Designing a minibinder for a Nocardiaceae tail terminator

The target is a tail terminator from Nocardiaceae, with this sequence: MSVNNFPPIDDLPDWPDVEDLLCTYFERFGTAVTQRPAPDDFEAMLAAGGTLIEVLRAGGGAPDGRLDYAPMVVAVTTAKRRQSWQVMNQLRKAVKVANSGLTIDGTLVHSITETGELSMVPQIDPEDRTVELTFLVVTPLPRRSR

The starting binder has this sequence: SEAFRRLYERLRRLLYSRAEAEEIVEIVEEVYEEIKKLRGAKAKEILKQLSKLRGFVKKKVDSGEKFSDFEKFMILRRLLRAVEYFIEQEQ

The predicted pose of the binder on its target:
Amino acid sequence: MSVNNFPPIDDLPDWPDVEDLLCTYFERFGTAVTQRPAPDDFEAMLAAGGTLIEVLRAGGGAPDGRLDYAPMVVAVTTAKRRQSWQVMNQLRKAVKVANSGLTIDGTLVHSITETGELSMVPQIDPEDRTVELTFLVVTPLPRRSR
Amino acid sequence: SEAFRRLYERLRRLLYSRAEAEEIVEIVEEVYEEIKKLRGAKAKEILKQLSKLRGFVKKKVDSGEKFSDFEKFMILRRLLRAVEYFIEQEQ
């Protein structure tokens, strides 16, 4: 079974890795990751005064095949909730700069907007030192260069 | 405790998988049962709020509604933070 007219998969454009893009964009504010560190590593980082920024894609897709709509959860953790909000507010400023589009590490980003989406999922601990916010990252499917 | 560390590792793995509704229900119940064993005002407060999360999950399953990817992520992240809190209290 062969599809002789199908181009090699490596010749097709790659969908942007939105989690990695956003980690790159936020890395100046702390340690940006796409996976939660192990508990001991997490505690050591916070004890050293570090800032953890978790960037995770929570769904979305490209229904028109041209724009990928990526709802992103961004979670900031520091030693104290107040400090975590201070850092989150710096991320919100950085997103405001990106609201009209930009290029991150060579990848075109159509927009990053703060959605402010309220979760219907109940909060468990209102004193949680992790604070989170949602952003919508929209990226175009790159066109094949001629 | 060992139980909370095992739950933490399981939650960490589930966070980025396409967890089935049954896995979501199971982990919510396991976290609830472990926190239920604890004493103290904070544990009771978190348990009260976690009961609301159990109700949310039960309503979804009973109605036949599917969890969106966003809902699964938020449920698992909220559970992870609760477990993490009690690991931190063990110092």
């Amino acid at each position: 079974m062969s599809v002789n007219n199908f181009p090699p998969i490596d010749d097709l454009p790659d969908w942007p890795d939105v989690e990695d893009l956003l980690c790159t964009y936020f890395e100046r504010f702390g340690t940006a990751v796409t996976q939660r560190p192990a508990p001991d590593d997490f505690e050591a980082m916070l004890a050293a005064g570090g800032t953890l920024i978790e960037v995770l894609r929570a769904g979305g897709g490209a229904p028109d095949g041209r724009l990928d709509y990526a709802p992103m959860v961004v979670a900031v953790t520091t030693a104290k909730r107040r400090q975590s909000w201070q850092v989150m507010n710096q991320l919100r400023k950085a997103v405001k700069v990106a609201n009209s589009g930009l290029t991150i590490d060579g990848t075109l980003v159509h927009s990053i907007t703060e959605t402010g989406e309220l979760s219907m999922v109940p909060q468990i601990d209102p004193e949680d030192r992790t604070v989170e916010l949602t952003f919508l990252v929209v990226t175009p499917l790159p066109r094949r260069s001629r | 405790s060992e139980a909370f560390r095992r739950l933490y590792e399981r939650l960490r793995r589930l966070l980025y998988s396409r967890a089935e509704a049954e896995e979501i229900v199971e982990i919510v119940e396991e976290v609830y049962e472990e926190i239920k064993k604890l004493r103290g005002a904070k544990a009771k407060e978190i348990l009260k709020q976690l009961s609301k999360l159990r109700g949310f999950v039960k309503k979804k399953v009973d109605s036949g509604e599917k969890f969106s990817d966003f809902e699964k992520f938020m449920i698992l992240r909220r559970l992870l933070r609760a477990v993490e809190y009690f690991i931190e209290q063990e110092q």

Every structure here is a computed model of binder and target together, and every binding outcome is a prediction from those models, not a measurement.

We begin by changing the binder's Leu79 to Val, and the design is predicted to bind about as well as before. Leucine, on the binder's fourth helix, rests against target Ile124, while the shorter valine makes no lasting contact. Other binder side chains also surround Ile124, which may make this contact dispensable. We keep the starting design.

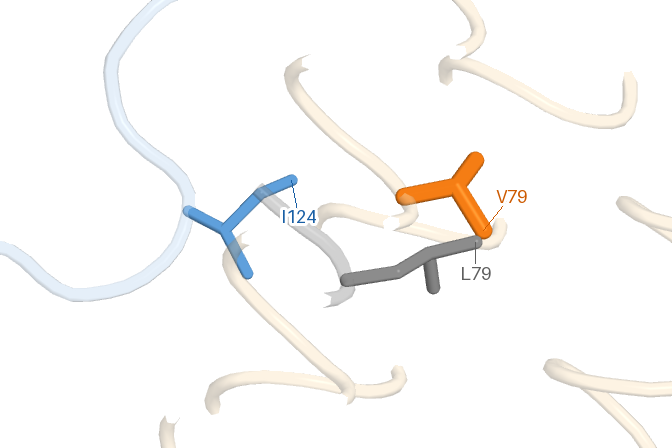
Leu79 to Val beside target Ile124, with the old side chain in gray, the new one in orange and target residues in blue. These views use one predicted model apiece and draw its polar contacts as dashes; a bond that most other predictions lack is treated as absent in the text.

The second step pairs Arg78 to Trp with Leu80 to Glu, for a large predicted loss. Binder Arg78 hydrogen-bonds to the target backbone at Val121 and Pro122, lies along Gln123 and Ile124, and forms a salt bridge with Glu132. Tryptophan lacks the charge and flexibility for that job. Binder Leu80, which leans on target Arg36, meanwhile becomes charged. The variant cannot be placed reliably on the target, and we drop both edits.

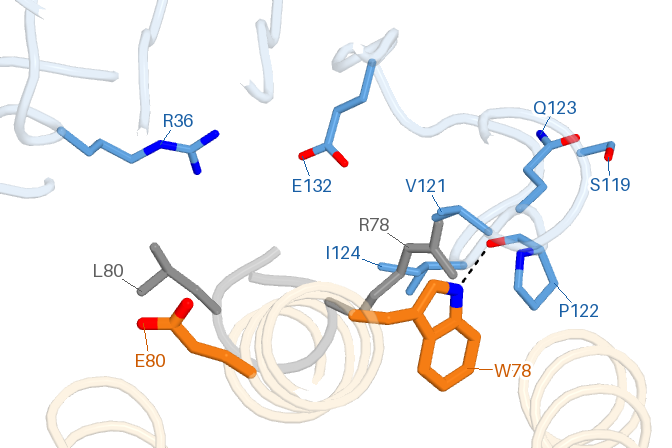
Arg78 to Trp and Leu80 to Glu, with target Arg36, Val121 to Ile124 and Glu132.

Next we combine Arg77 to Lys with Arg78 to Trp. This design is predicted to bind far worse, and its position on the target is uncertain. Both binder arginines pair with target Glu132, and only the lysine retains a positive charge. Trp78 is common to this step and the previous one, making it the likely culprit, though it is never tested alone. Neither edit stays.

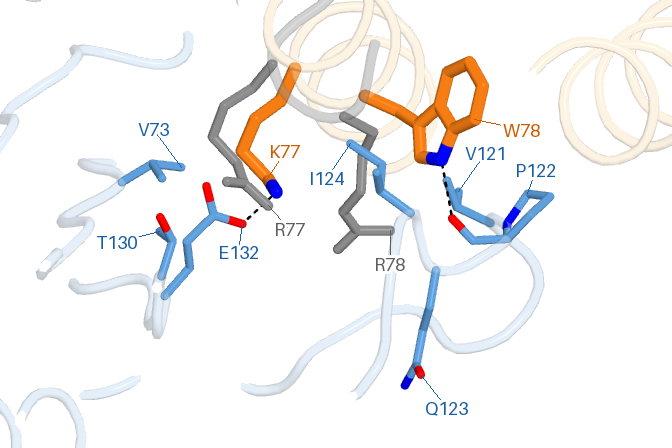
Arg77 to Lys and Arg78 to Trp, with target Val121 to Ile124, Thr130 and Glu132.

In step four we change Tyr8 to Phe and Met74 to Lys, and the result is predicted to bind better. On the binder's first helix, the ring gives up its hydrogen bond to the backbone of target Pro37, keeps Pro39, and now meets Arg36 and Phe42. On the fourth helix, methionine simply touches target Val121 and Glu132, whereas lysine lies along Ser119 and Val121 and forms a salt bridge with Glu132. Either change could explain the gain. Both go forward in the best design so far.

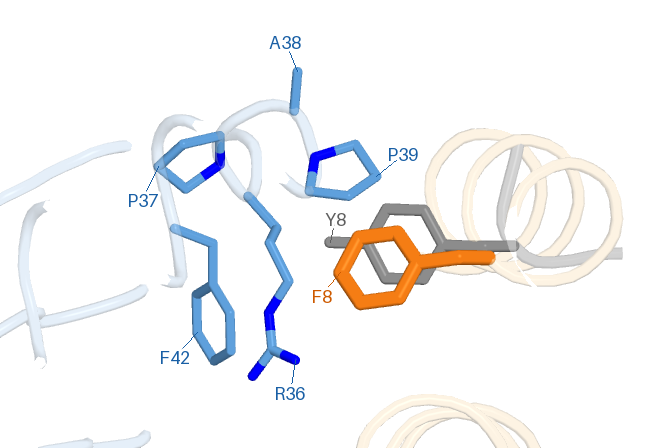
Tyr8 to Phe, with target Arg36, Pro37, Pro39 and Phe42.

Now take Lys52 to Ala together with Glu84 to Ile. The predicted loss is large, and no dependable complex emerges. Binder Lys52 touches target Pro122, while binder Glu84 sits against target Phe42 and pairs with Arg129. Alanine shortens one side chain and isoleucine removes the other's charge. We cannot divide the blame, and we discard the pair.

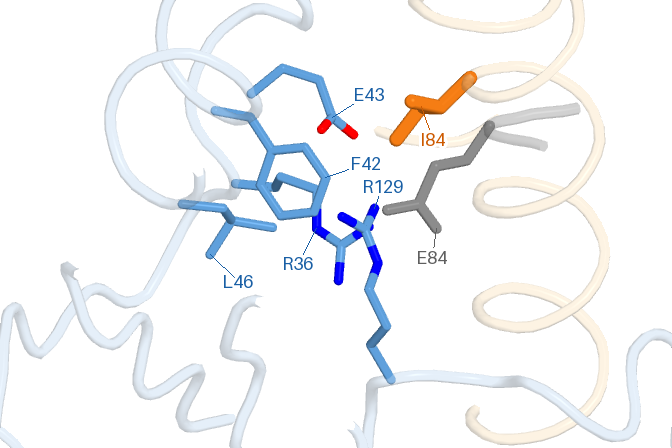
Glu84 to Ile, with target Phe42, Glu43 and Arg129.

Step six is a single edit, Arg81 to Lys, and the design is predicted to bind much more weakly. Binder Arg81 forms salt bridges with Asp125 and Asp128 in a target loop. Lysine keeps the charge, yet the model no longer settles on a binding position. Arginine's longer reach and broad, flat tip probably matter for engaging both aspartates, so it stays.

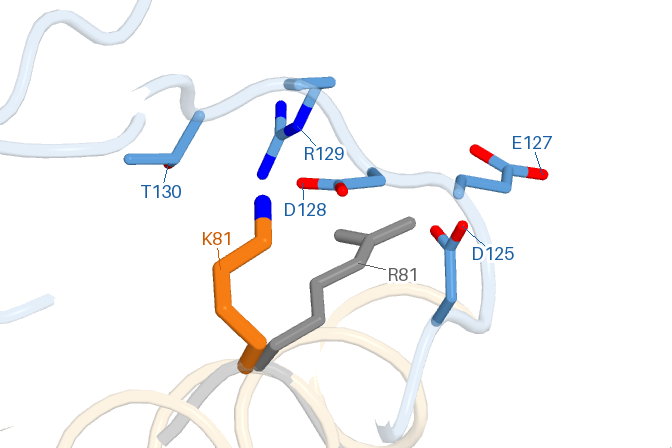
Arg81 to Lys, with target Asp125, Asp128 and Arg129.

We then try Phe70 to Gln with Arg77 to Val, which is predicted to bind worse. Binder Phe70 covers target Val73, Glu117 and Thr134. Binder Arg77, in the best design so far, pairs with target Asp128 and Glu132 and hydrogen-bonds to Thr130. The variant thus gives up both an aromatic surface and a charged anchor, and either might account for its uncertain placement. We leave it behind.

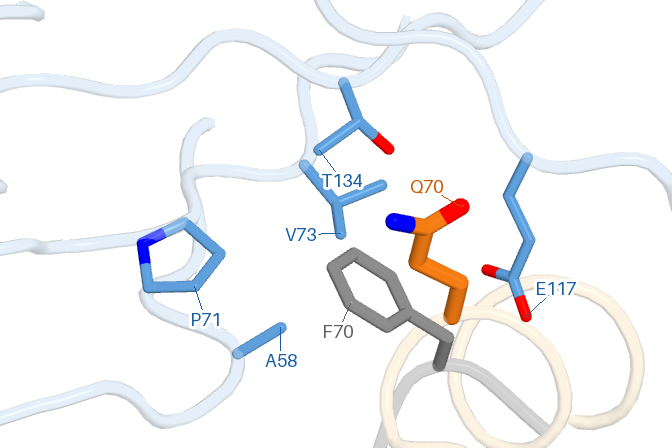
Phe70 to Gln, with target Val73, Glu117 and Thr134.

Step eight changes Phe56 to Trp on the binder's third helix, with essentially no predicted change in binding. Both rings lie over target Met120, Val121 and Pro122. Tryptophan adds a hydrogen bond to the Met120 backbone, while binder Lys52 loses touch with Pro122. The site apparently has room for a bigger ring without rewarding it, and we keep phenylalanine.

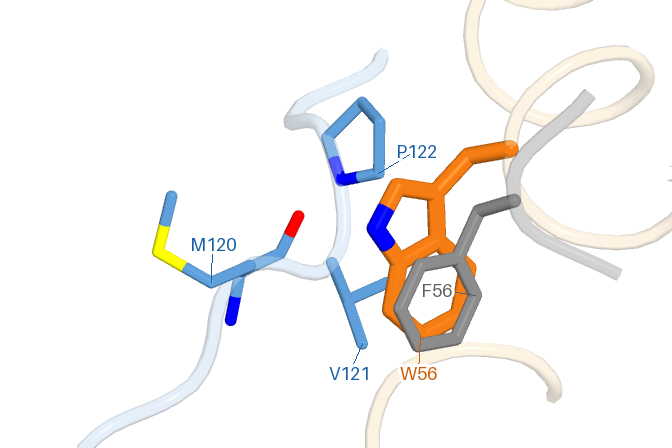
Phe56 to Trp, with target Met120, Val121 and Pro122.

For Leu53 to Met together with Lys74 to Met, predicted binding is again about level. Binder Leu53 only grazes target Val121, Pro122 and Ile124, and methionine fits against them more fully. Binder Met74 reaches target Val73, Leu118 and Val121 but has no salt bridge to Glu132. The binder also shifts, and its Phe8 leaves target Arg36 and Pro39. Gains and losses may cancel, and the best design so far stands.

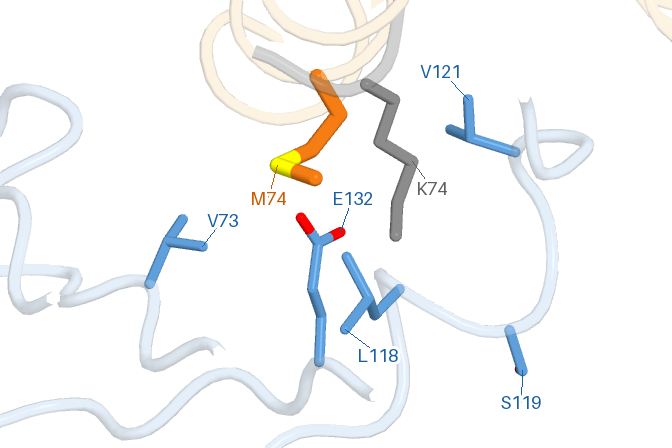
Lys74 to Met, with target Val73, Leu118, Val121 and Glu132.

Step ten brings Arg12 to Gln and Lys74 to Arg, and the design is predicted to bind more weakly. Binder Arg12 hydrogen-bonds to the backbone of target Arg36 and runs along Pro37 and Ala38. At binder position 74, arginine preserves the charge facing target Glu132 but is bulkier. Without a trustworthy model of this complex, we cannot say which edit hurts. Both are set aside.

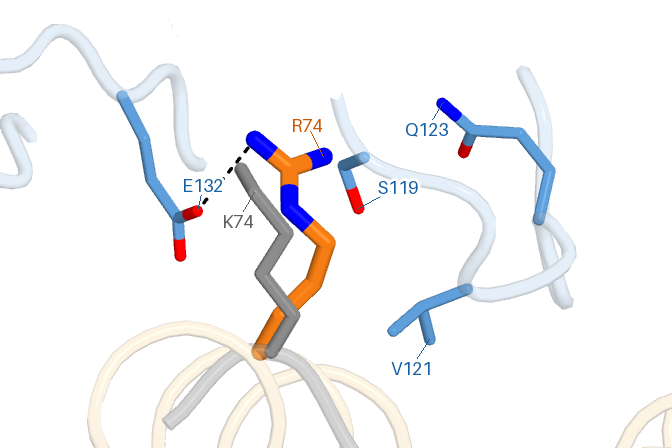
Lys74 to Arg, with target Ser119, Val121 and Glu132.

Changing Leu80 to Pro and Glu84 to Met gives a large predicted loss, with no clear docking position. Binder Leu80 contacts target Arg36 from within the fourth helix, where a proline is likely to disrupt the backbone hydrogen bonds. Methionine at binder position 84 also removes the charge that pairs with target Arg129. Either could be enough, and we keep neither.

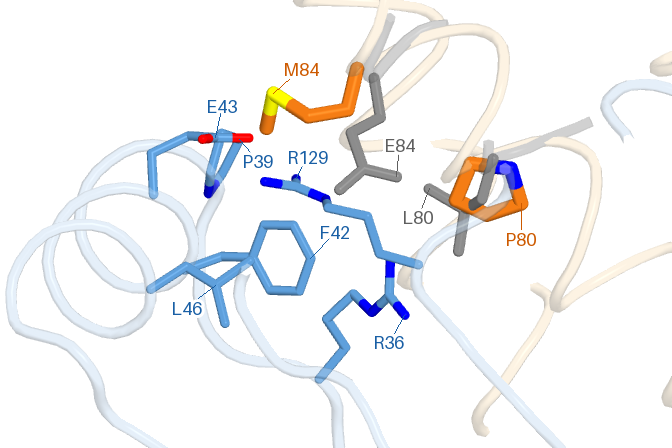
Leu80 to Pro and Glu84 to Met, laid onto the earlier design's pose, with target Arg36, Phe42 and Arg129.

In step twelve we combine Leu53 to Met with Glu84 to Asp, and this is predicted to bind more tightly. Binder Met53 again sits snugly against target Val121, Pro122 and Ile124. The shorter Asp84 keeps target Phe42 and the salt bridge to Arg129, and no longer lies near the negative Asp128, though Glu43 remains close. Binder Arg78 also regains a hydrogen bond to the target's Val121 backbone. Better packing and less repulsion are both plausible, and neither edit is tested alone. This becomes the best design so far.

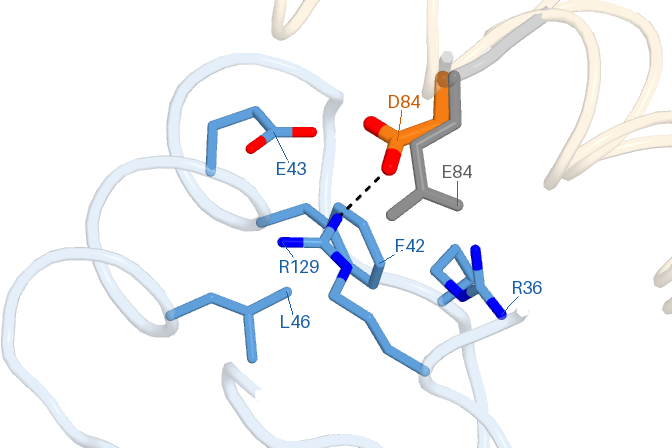
Glu84 to Asp, with target Phe42, Glu43 and Arg129.

Next comes Lys42 to Tyr, which is predicted to bind far worse. From the binder's third helix, lysine forms salt bridges with target Asp125 and Glu127. A neutral ring cannot supply these, and the binder's placement becomes unreliable. This acidic loop seems to need a positive partner, so we retain lysine.

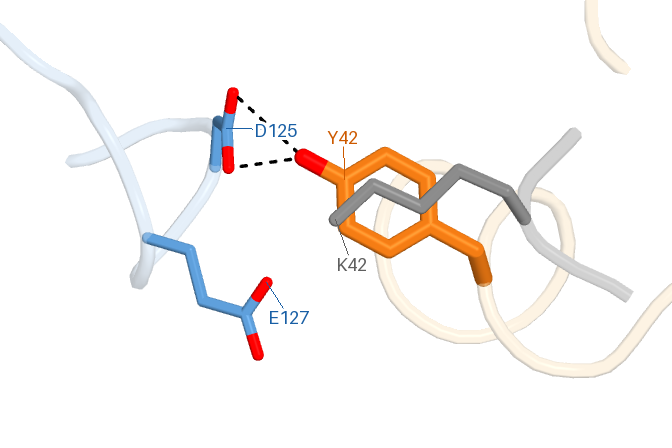
Lys42 to Tyr, with target Asp125 and Glu127.

Step fourteen, Asp84 to Gly, produces a large predicted loss and no convincing complex. The binder gives up the side chain that meets target Phe42 and Arg129, and glycine may also loosen the helix. Since the variants carrying isoleucine or methionine here fare badly too, a need for negative charge is the simplest reading. Aspartate remains.

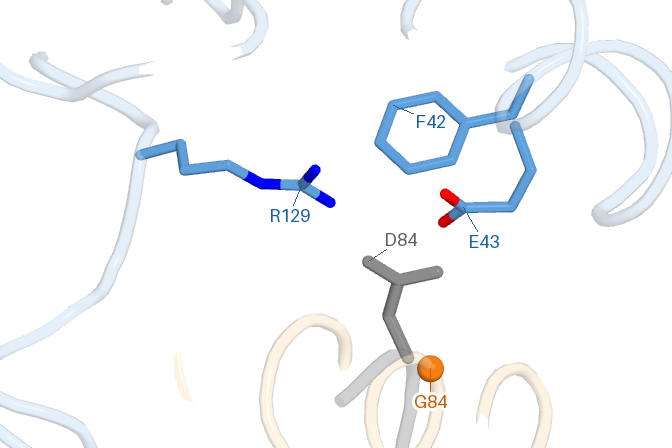
Asp84 to Gly, with target Phe42, Glu43 and Arg129.

With Arg5 to Tyr and Lys74 to Leu, the design is predicted to bind much worse. Binder Tyr5 touches target Pro39 but loses arginine's salt bridge to Asp40. Binder Leu74 contacts target Val121 and Glu132 without lysine's charge, although binder Arg78 now pairs with Glu132. The lost charges may contribute, but methionine at 74 is tolerated in earlier designs, so we cannot simply blame that position. We reject the pair.

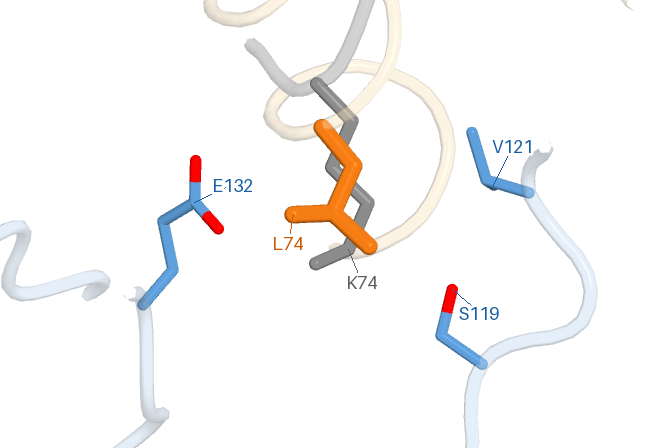
Lys74 to Leu, with target Ser119, Val121 and Glu132.

Step sixteen changes Arg12 to Asn, for a large predicted gain. The binder's asparagine keeps the hydrogen bond to the backbone of target Arg36 while letting go of Pro37 and Ala38. Elsewhere, binder Arg5, Leu15 and Arg77 gain contacts with target Pro39, Leu56 and Ala75, respectively, and Arg77 loses its salt bridge to Asp128. A short, neutral side chain may let the first helix seat better beside the positive Arg36. The earlier variant with glutamine fares worse, so length may matter, though it carries another edit as well. We keep asparagine.

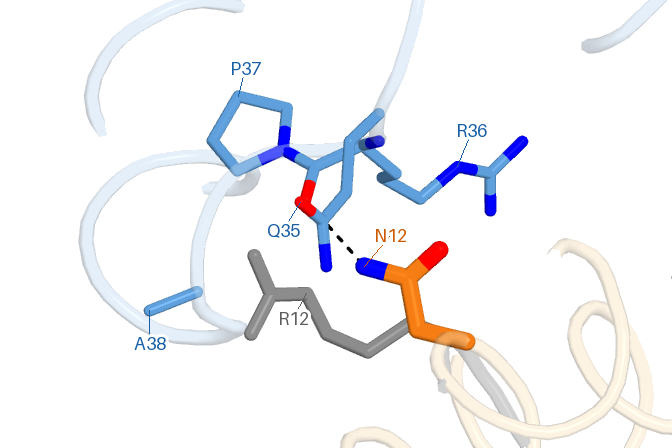
Arg12 to Asn, with target Gln35, Arg36, Pro37 and Ala38.

That design is the best overall, and it is predicted to bind far better than the start, with a confidently modeled interface. It carries Tyr8 to Phe, Arg12 to Asn, Leu53 to Met, Met74 to Lys and Glu84 to Asp.

Its sequence is: SEAFRRLFERLNRLLYSRAEAEEIVEIVEEVYEEIKKLRGAKAKEILKQLSKMRGFVKKKVDSGEKFSDFEKFKILRRLLRAVDYFIEQEQ

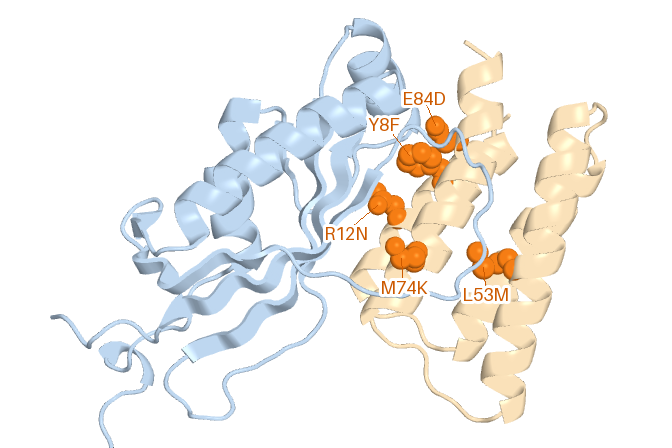
The whole final complex, with the target in pale blue, the binder in pale orange and the side chains that differ from the start as orange spheres.

So what does this target want? The predictions favor positive binder side chains facing its acidic residues: Lys42 and Arg81 toward target Asp125 and its neighbors, and Lys74 and Arg77 toward target Glu132. They also favor Arg78, which holds the target backbone at Val121 and Pro122, and a negative residue at binder position 84 opposite target Arg129. Single edits give the firmest evidence for positions 42, 81 and 84.

Around these charges, the models favor nonpolar packing. Binder Met53 and an aromatic ring at 56 cover the target's Met120 to Ile124 loop, binder Phe70 and Phe73 lie over target Val73, and binder Phe8 meets target Pro39 and Phe42. At binder position 12, they favor a short, neutral asparagine that bonds to the target's Arg36 backbone.

The predictions argue against removing the charge at binder positions 42 or 84 and against treating lysine as a substitute for Arg81. Less directly, they discourage tryptophan at 78 and proline within the fourth helix.